The starting design was a 78-residue minibinder against a bacterial adenylosuccinate synthetase. All structures and binding effects described here were computed, and none was tested by experiment.

Target sequence: MLGIAKAYTTRVGSGPFPTELDDETGQQLGERGHEFGTVTGRKRRCGWFDAVLVRQSCAVSGVTGIALTKLDVLDGFETIRICTGYRLRGKILDYFPSHAADQAAVEPIYEEMDGWSESTAGARSYADLPAQAIKYIQRVQELIETPIALVSTSPEREDTILIRDPFSD

Starting binder sequence: SLEQMVRATERMVRDEAPHMESDARTALNIGLFLLEHAQANARRGGRRGERRARRFTSMAADALGQMVIWVLQDLAEQ

This is the structural model for those sequences.
Amino acid sequence: MLGIAKAYTTRVGSGPFPTELDDETGQQLGERGHEFGTVTGRKRRCGWFDAVLVRQSCAVSGVTGIALTKLDVLDGFETIRICTGYRLRGKILDYFPSHAADQAAVEPIYEEMDGWSESTAGARSYADLPAQAIKYIQRVQELIETPIALVSTSPEREDTILIRDPFSD
Amino acid sequence: SLEQMVRATERMVRDEAPHMESDARTALNIGLFLLEHAQANARRGGRRGERRARRFTSMAADALGQMVIWVLQDLAEQ
Repeated sequence: MLGIAKAYTTRVGSGPFPTELDDETGQQLGERGHEFGTVTGRKRRCGWFDAVLVRQSCAVSGVTGIALTKLDVLDGFETIRICTGYRLRGKILDYFPSHAADQAAVEPIYEEMDGWSESTAGARSYADLPAQAIKYIQRVQELIETPIALVSTSPEREDTILIRDPFSD
Repeated sequence: SLEQMVRATERMVRDEAPHMESDARTALNIGLFLLEHAQANARRGGRRGERRARRFTSMAADALGQMVIWVLQDLAEQ
């Protein structure tokens, strides 16, 4: 089963969003990713990739491969963060809790990575991607415990890169 | 049929994608990308080609299913 996940996190509506950014970085993610409703123009909530939540979602849903999308939105950040765990009242969790009060109280634990200054737009193969972008993809794949089969760097079909032939012997 | 799925998806990319919410549009284009791989493998033929064509078609169906979900979520936001 193929799942689709952005290279960052967004949420529509109110509710717990551990990696939410309400600063300039969150604004840049939203603008670059066009994270608005098509009629209302309301800005969506944006933040760093949450590997805890995505790993859990893949396991529950039976996802066996991921299409990682909007990688180009991350172009040019000096530092990129990935949420690898949560802190809840002094304890470290490796899962997204089920109770609403706990979900509202968790704090993200981040792993930092150097970004890349190159554009990923126009990349036609995995080898065309910046070295740091490849490291980001590999780290996300490791953290979510699910293969990344393909990457998209824009909504255009030509910007889709097959990383892993799912039928290689 | 795979040819019918390709034609329908190509029409949707031409006619609907320009107005589509960006997540849904991305999923639609991933779906078409995977159908093109399915088509190439079906034309190659043989047992391996047919098996790969079915797997690419299955992944395309998953992407197109996600596209529909995101179209509906975008409508619900309005």

The binder lay against the target mainly through its second and third helices. Its Ile30, Phe33 and Leu34 covered strands bearing target Leu150, Thr160 and Leu162, while its Met59, Asp62, Gln66 and Trp70 ran along the target's N-terminal segment. Binder Glu21, Asp23, Asp74 and Glu77 formed salt bridges with target Arg44. Each step was compared with the parent, the best design up to that point.

## Step 1: Asn29 and Phe33

Mutating asparagine 29 to tyrosine and phenylalanine 33 to serine, both in helix 2, left predicted affinity about the same. Tyr29 lost the hydrogen bond to the backbone of target Pro155 but lay along the loop from Pro155 to Arg157. The small Ser33 touched target Ile161 instead of Thr160 and Leu162. Gains and losses may have cancelled, and neither mutation was kept.

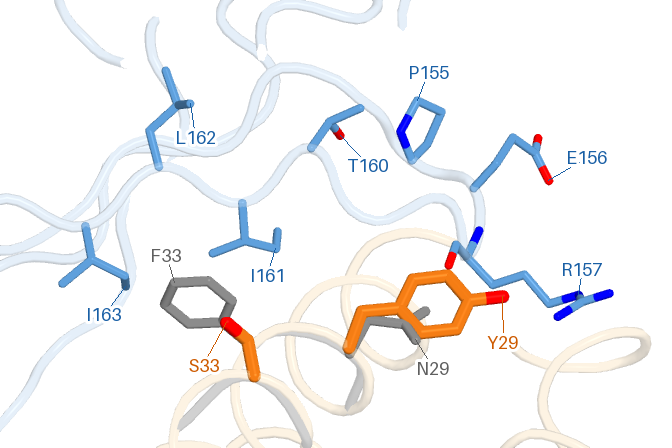
Asparagine 29 to tyrosine and phenylalanine 33 to serine near target Pro155 to Arg157 and Thr160 to Ile163, with old side chains gray, new ones orange and target residues blue. Only one of the repeated predictions is pictured each time, with dashes for its possible hydrogen bonds; the text goes by what most predictions agree on, which may be fewer bonds.

## Step 2: Leu32 and Phe56

With leucine 32 to arginine in helix 2 and phenylalanine 56 to leucine in helix 3, the design ranked level with the parent. Arg32 traded contact with target Arg157 for a salt bridge to Glu158, while binder Glu36 lost its bridge to Arg157. Leu56 still met target Phe167. One ion pair had apparently just replaced another, and the parent stayed.

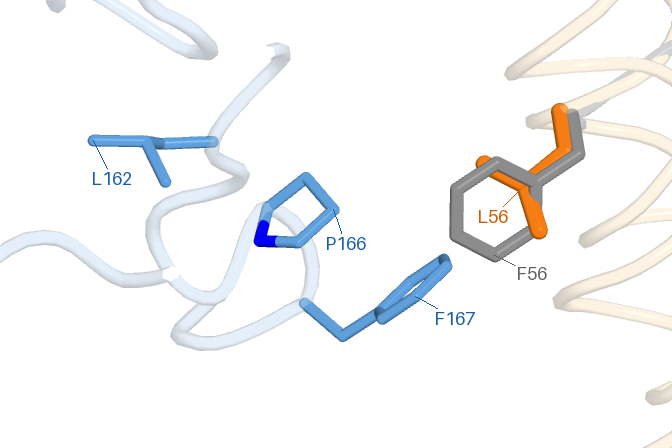
Phenylalanine 56 to leucine beside target Leu162, Pro166 and Phe167.

## Step 3: Asn29 and Trp70

Predicted affinity rose with asparagine 29 to arginine and tryptophan 70 to tyrosine. Arg29 gave up the asparagine's contacts with target Pro155 and Arg157 without finding a stable partner. In helix 3, Tyr70 only grazed target Ile4, on which the tryptophan had rested. Elsewhere, binder Ser22 gained a hydrogen bond to the backbone of target Gly33 and binder Phe56 reached Pro166, while binder Asp23 lost its bridge to Arg44. These contacts did not clearly explain the gain, and neither mutation could be credited alone. Both were carried forward.

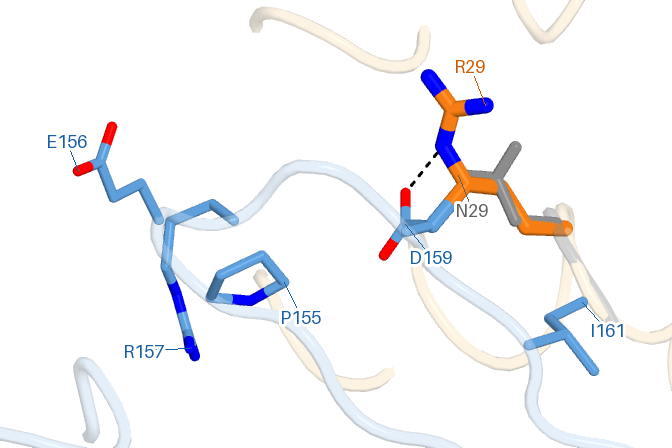
Asparagine 29 to arginine near target Pro155, Glu156 and Arg157.

## Step 4: His19

Histidine 19 to tyrosine, in helix 1, made no real difference to the ranking. The histidine had only brushed target Thr38, and the tyrosine had no consistent contact, suggesting a position outside the working interface. His19 remained.

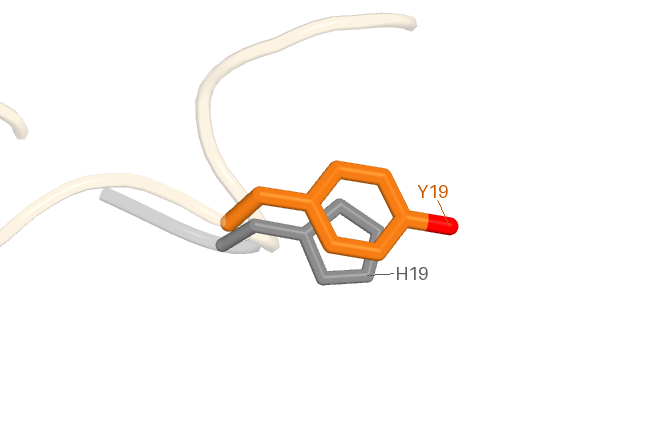
Histidine 19 to tyrosine, with no target residue near enough to be drawn.

## Step 5: Phe33

Phenylalanine 33 to tyrosine was predicted to bind about as tightly as the parent. In this parent, Phe33 had no persistent target contact. Tyr33 reached target Leu150 and Ile161, but binder Ser22 lost its hydrogen bond to Gly33. The added packing brought no net benefit and was not adopted.

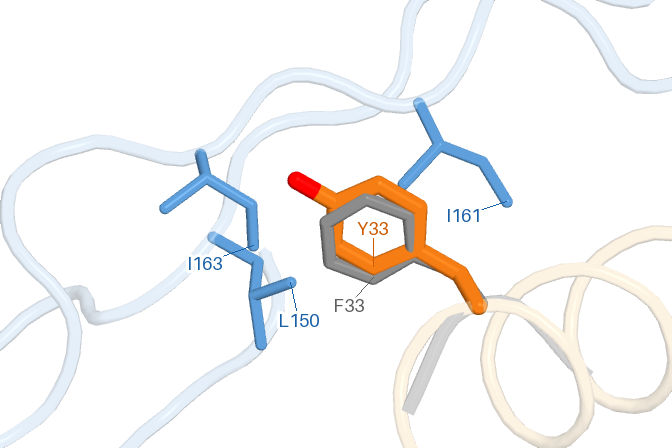
Phenylalanine 33 to tyrosine beside target Leu150, Ile161 and Ile163.

## Step 6: Leu34 and Tyr70

Leucine 34 to isoleucine with tyrosine 70 to valine ranked far worse. Ile34, in helix 2, still met target Leu150, while Val70 lost even the faint touch on Ile4. Contacts shifted elsewhere too: binder Asp23 regained target Arg44 but stopped packing against Lys6, and binder Ser22 released Gly33. Both new side chains branch at the beta carbon, which suits helices less well and might have disturbed the binder's packing. The pair was discarded.

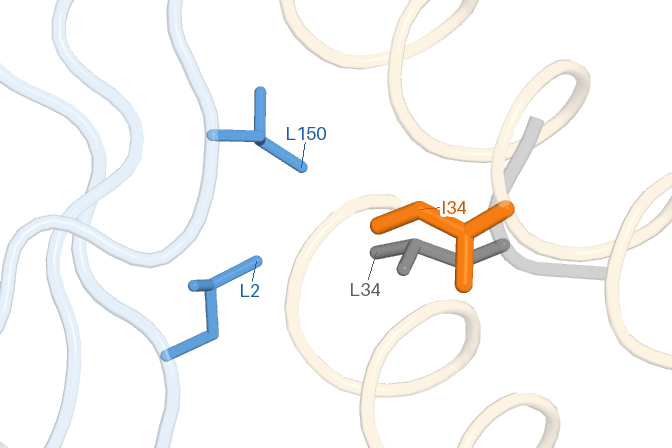
Leucine 34 to isoleucine next to target Leu2 and Leu150.

## Step 7: Leu34 and Glu77

Predicted affinity fell sharply when leucine 34 to isoleucine was paired with glutamate 77 to methionine. The variant could not be placed reliably on the target, so its contacts were unknown. In the parent, Glu77 at the end of helix 3 lay against target Val12 and formed a salt bridge with Arg44, which a neutral methionine cannot do. Sharing Ile34 with step 6 cast suspicion on that mutation too, although it was never tested alone. Neither was kept.

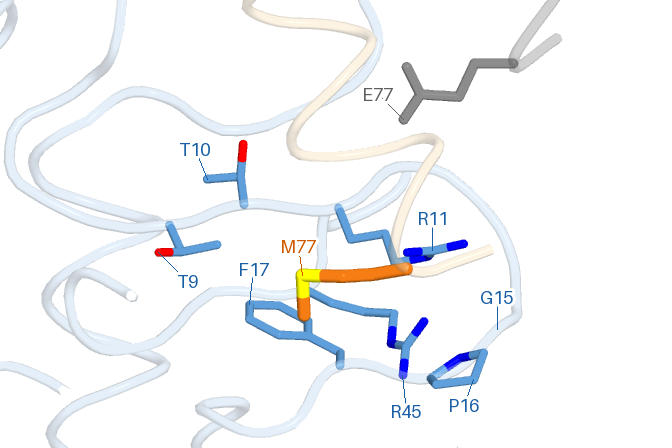
Glutamate 77 to methionine, with the variant overlaid on the parent's pose, near target Thr9 to Arg11, Gly15 to Phe17 and Arg45.

## Step 8: Arg25 and Ala63

Arginine 25 to threonine and alanine 63 to leucine were together expected to hurt binding badly. Position 25, in helix 2, had no lasting target contact with either residue. In helix 3, Ala63 had just skimmed target Ile4, whereas Leu63 pressed against Leu2. Binder Ser22 and Asp23 shifted as in step 6. The bulkier leucine may have displaced the binder, or threonine may have weakened its helix. The parent was retained.

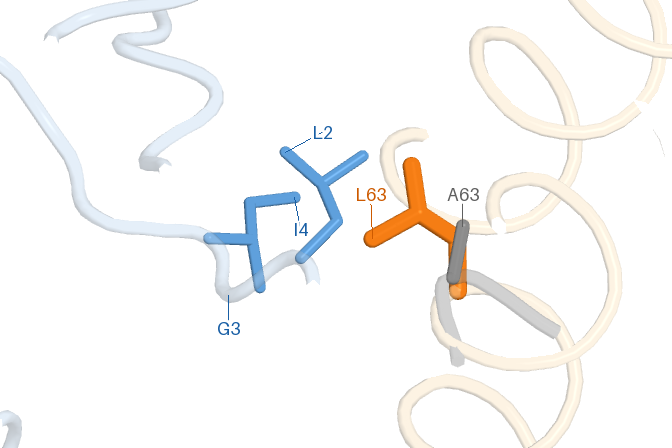
Alanine 63 to leucine facing target Leu2, Gly3 and Ile4.

## Step 9: Glu21

Shortening glutamate 21 to aspartate, in the loop before helix 2, had no clear effect on predicted affinity. Asp21 kept the salt bridge with target Arg44. It lost packing against Thr38 and Arg44 but also moved away from the like charge of target Glu35, a plausibly even trade. Glu21 stayed.

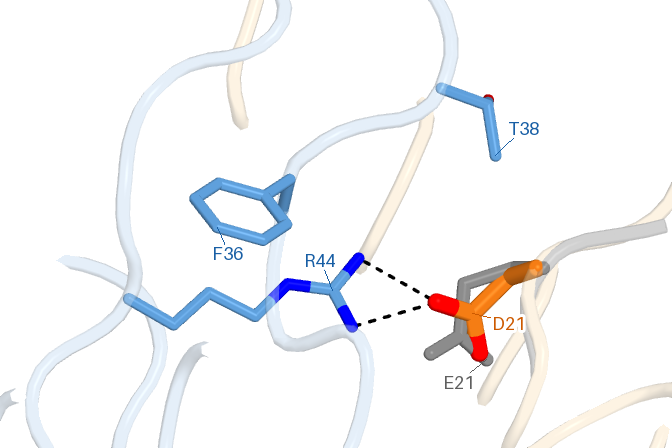
Glutamate 21 to aspartate near target Phe36, Thr38 and Arg44.

## Step 10: Asp23

Aspartate 23 to serine, early in helix 2, ranked alongside the parent. Salt bridges with target Lys6 and Lys70 became hydrogen bonds to the same lysines, and the close approach of like charges at target Glu35 disappeared. A neutral hydroxyl seemed to serve this mixed-charge site equally well, but was not carried forward.

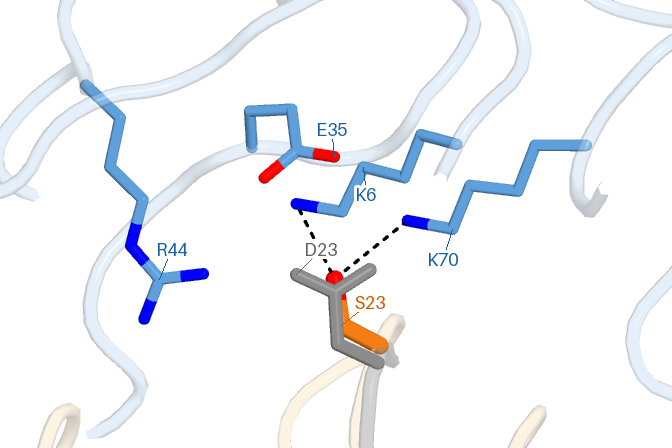
Aspartate 23 to serine among target Lys6, Glu35, Arg44 and Lys70.

## Step 11: Thr26

Predicted affinity held steady with threonine 26 to lysine in helix 2. The long side chain left target Thr69, reached Ser154 and made hydrogen bonds to Ser152 and the Thr153 backbone. Those bonds may only have repaid the lost packing and the cost of taking a charge out of water. The parent was unchanged.

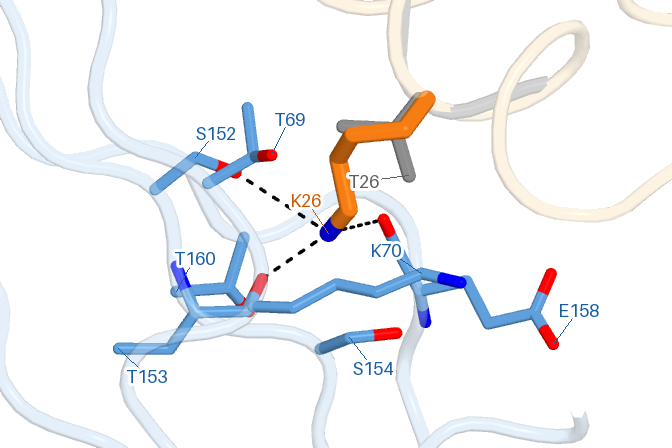
Threonine 26 to lysine near target Thr69, Lys70 and Ser152 to Ser154.

## Step 12: Thr26

Threonine 26 to isoleucine was predicted to bind more tightly. Ile26 kept the contact with target Thr69 and added one with Lys70. Isoleucine branches like threonine but is larger and wholly nonpolar, so it probably covered this surface better while staying where Lys26 had not. This design became the parent.

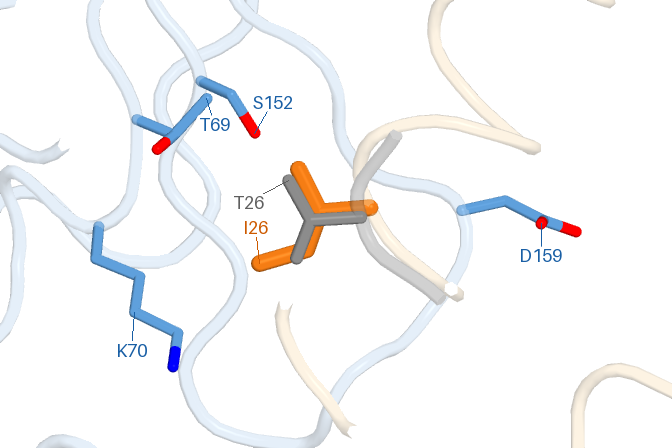
Threonine 26 to isoleucine beside target Thr69, Lys70, Ser152 and Asp159.

## Step 13: Glu21

Glutamate 21 to aspartate, now alongside Ile26, left the ranking essentially unmoved. As before, the bridge to target Arg44 survived while the packing and the proximity to Glu35 were lost. Either acid appeared adequate, and glutamate remained.

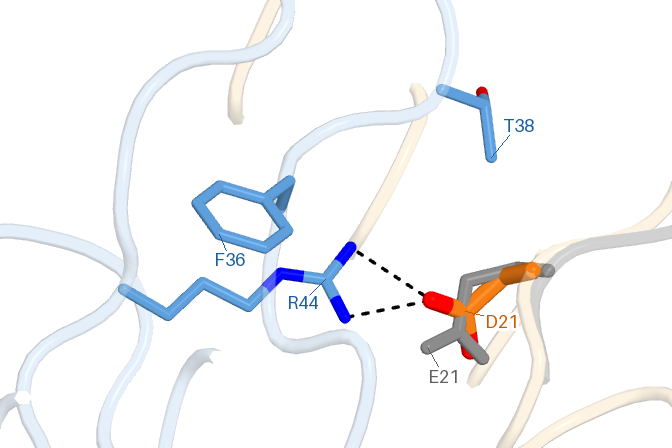
Glutamate 21 to aspartate with target Phe36, Thr38 and Arg44.

## Step 14: His19 and Arg55

Histidine 19 to tyrosine combined with arginine 55 to histidine was expected neither to help nor to hurt. Neither residue at position 19 engaged the target. In helix 3, His55 lay against target Phe167 as the arginine had, suggesting that this contact did not need a full positive charge. Neither mutation was taken up.

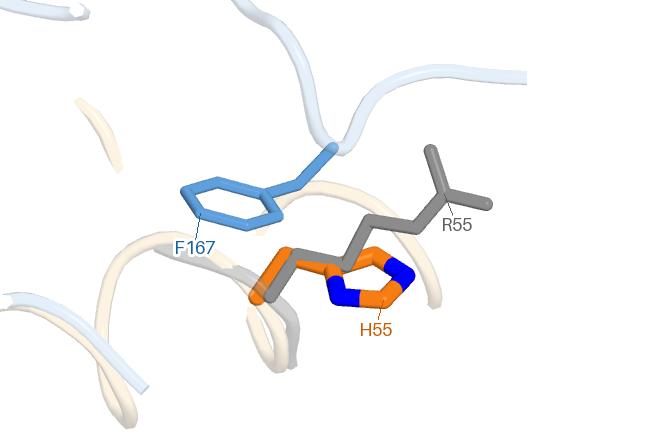
Arginine 55 to histidine beside target Phe167.

## Step 15: Phe56

Phenylalanine 56 to methionine gave much the same predicted affinity. Met56 held on to target Phe167 but lost Pro166. Together with Leu56 in step 2, this suggested that a nonpolar side chain could serve here without a ring. Phe56 was retained.

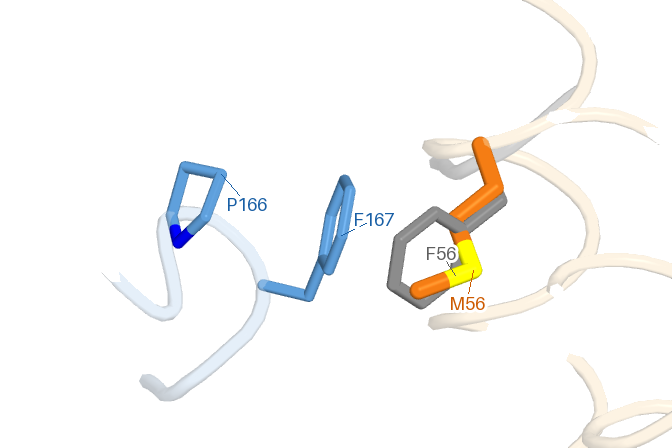
Phenylalanine 56 to methionine near target Pro166 and Phe167.

## Step 16: Met59

The design ranked better with methionine 59 to glutamate in helix 3. Glu59 still rested on target Leu2 and exchanged contact with Pro166 for a salt bridge to Arg164. Binder Arg29 and Arg48 also gained bridges to target Glu156 and Asp169, respectively, while binder Arg55 left Phe167. Glutamate probably suited the site because its methylene groups could cover the leucine while its carboxylate met the arginine. The mutation was kept.

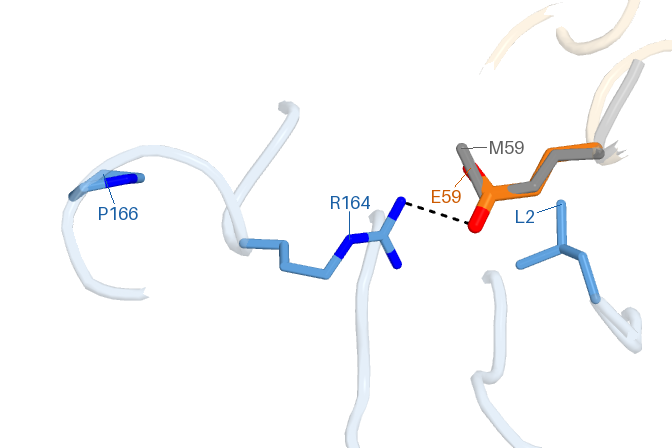
Methionine 59 to glutamate among target Leu2, Arg164 and Pro166.

## The resulting design

The best design carried Ile26, Arg29, Glu59 and Tyr70. It ranked far better than the start, and its interface was modelled with confidence.

Final binder sequence: SLEQMVRATERMVRDEAPHMESDARIALRIGLFLLEHAQANARRGGRRGERRARRFTSEAADALGQMVIYVLQDLAEQ

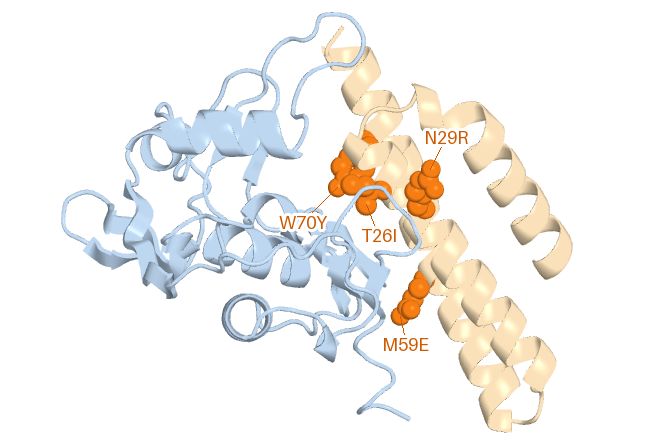
The final complex, with the target pale blue, the binder pale orange and side chains that differ from the start as orange spheres.

## What the target wants

The predictions favored nonpolar side chains over the target's strands, with matched charges around them. The clearest preferences, each from a single mutation, were isoleucine at binder position 26, against target Thr69 and Lys70, and glutamate at 59, between target Leu2 and Arg164. Binder Phe33, Leu34 and Phe56 covered target Leu150 and Leu162, although 33 and 56 tolerated substitution. Binder Asp62 and Gln66 held the target's N-terminal segment.

Acids at binder positions 21, 74 and 77 surrounded target Arg44, and position 23 accepted aspartate or serine toward target Lys6 and Lys70. Binder Arg29 paired with target Glu156, Glu36 with Arg157, and Arg48 and Arg52 with Asp169. Arg29 was favored only as tested together with Tyr70.

The predictions argued against Ile34 with either Val70 or Met77, and against Thr25 with Leu63. The cautious reading was to keep binder Leu34 and Glu77, keep position 63 small and avoid adding beta-branched residues at 25 and 70. New contacts alone, such as those of Lys26 or Tyr33, were not enough to raise predicted affinity.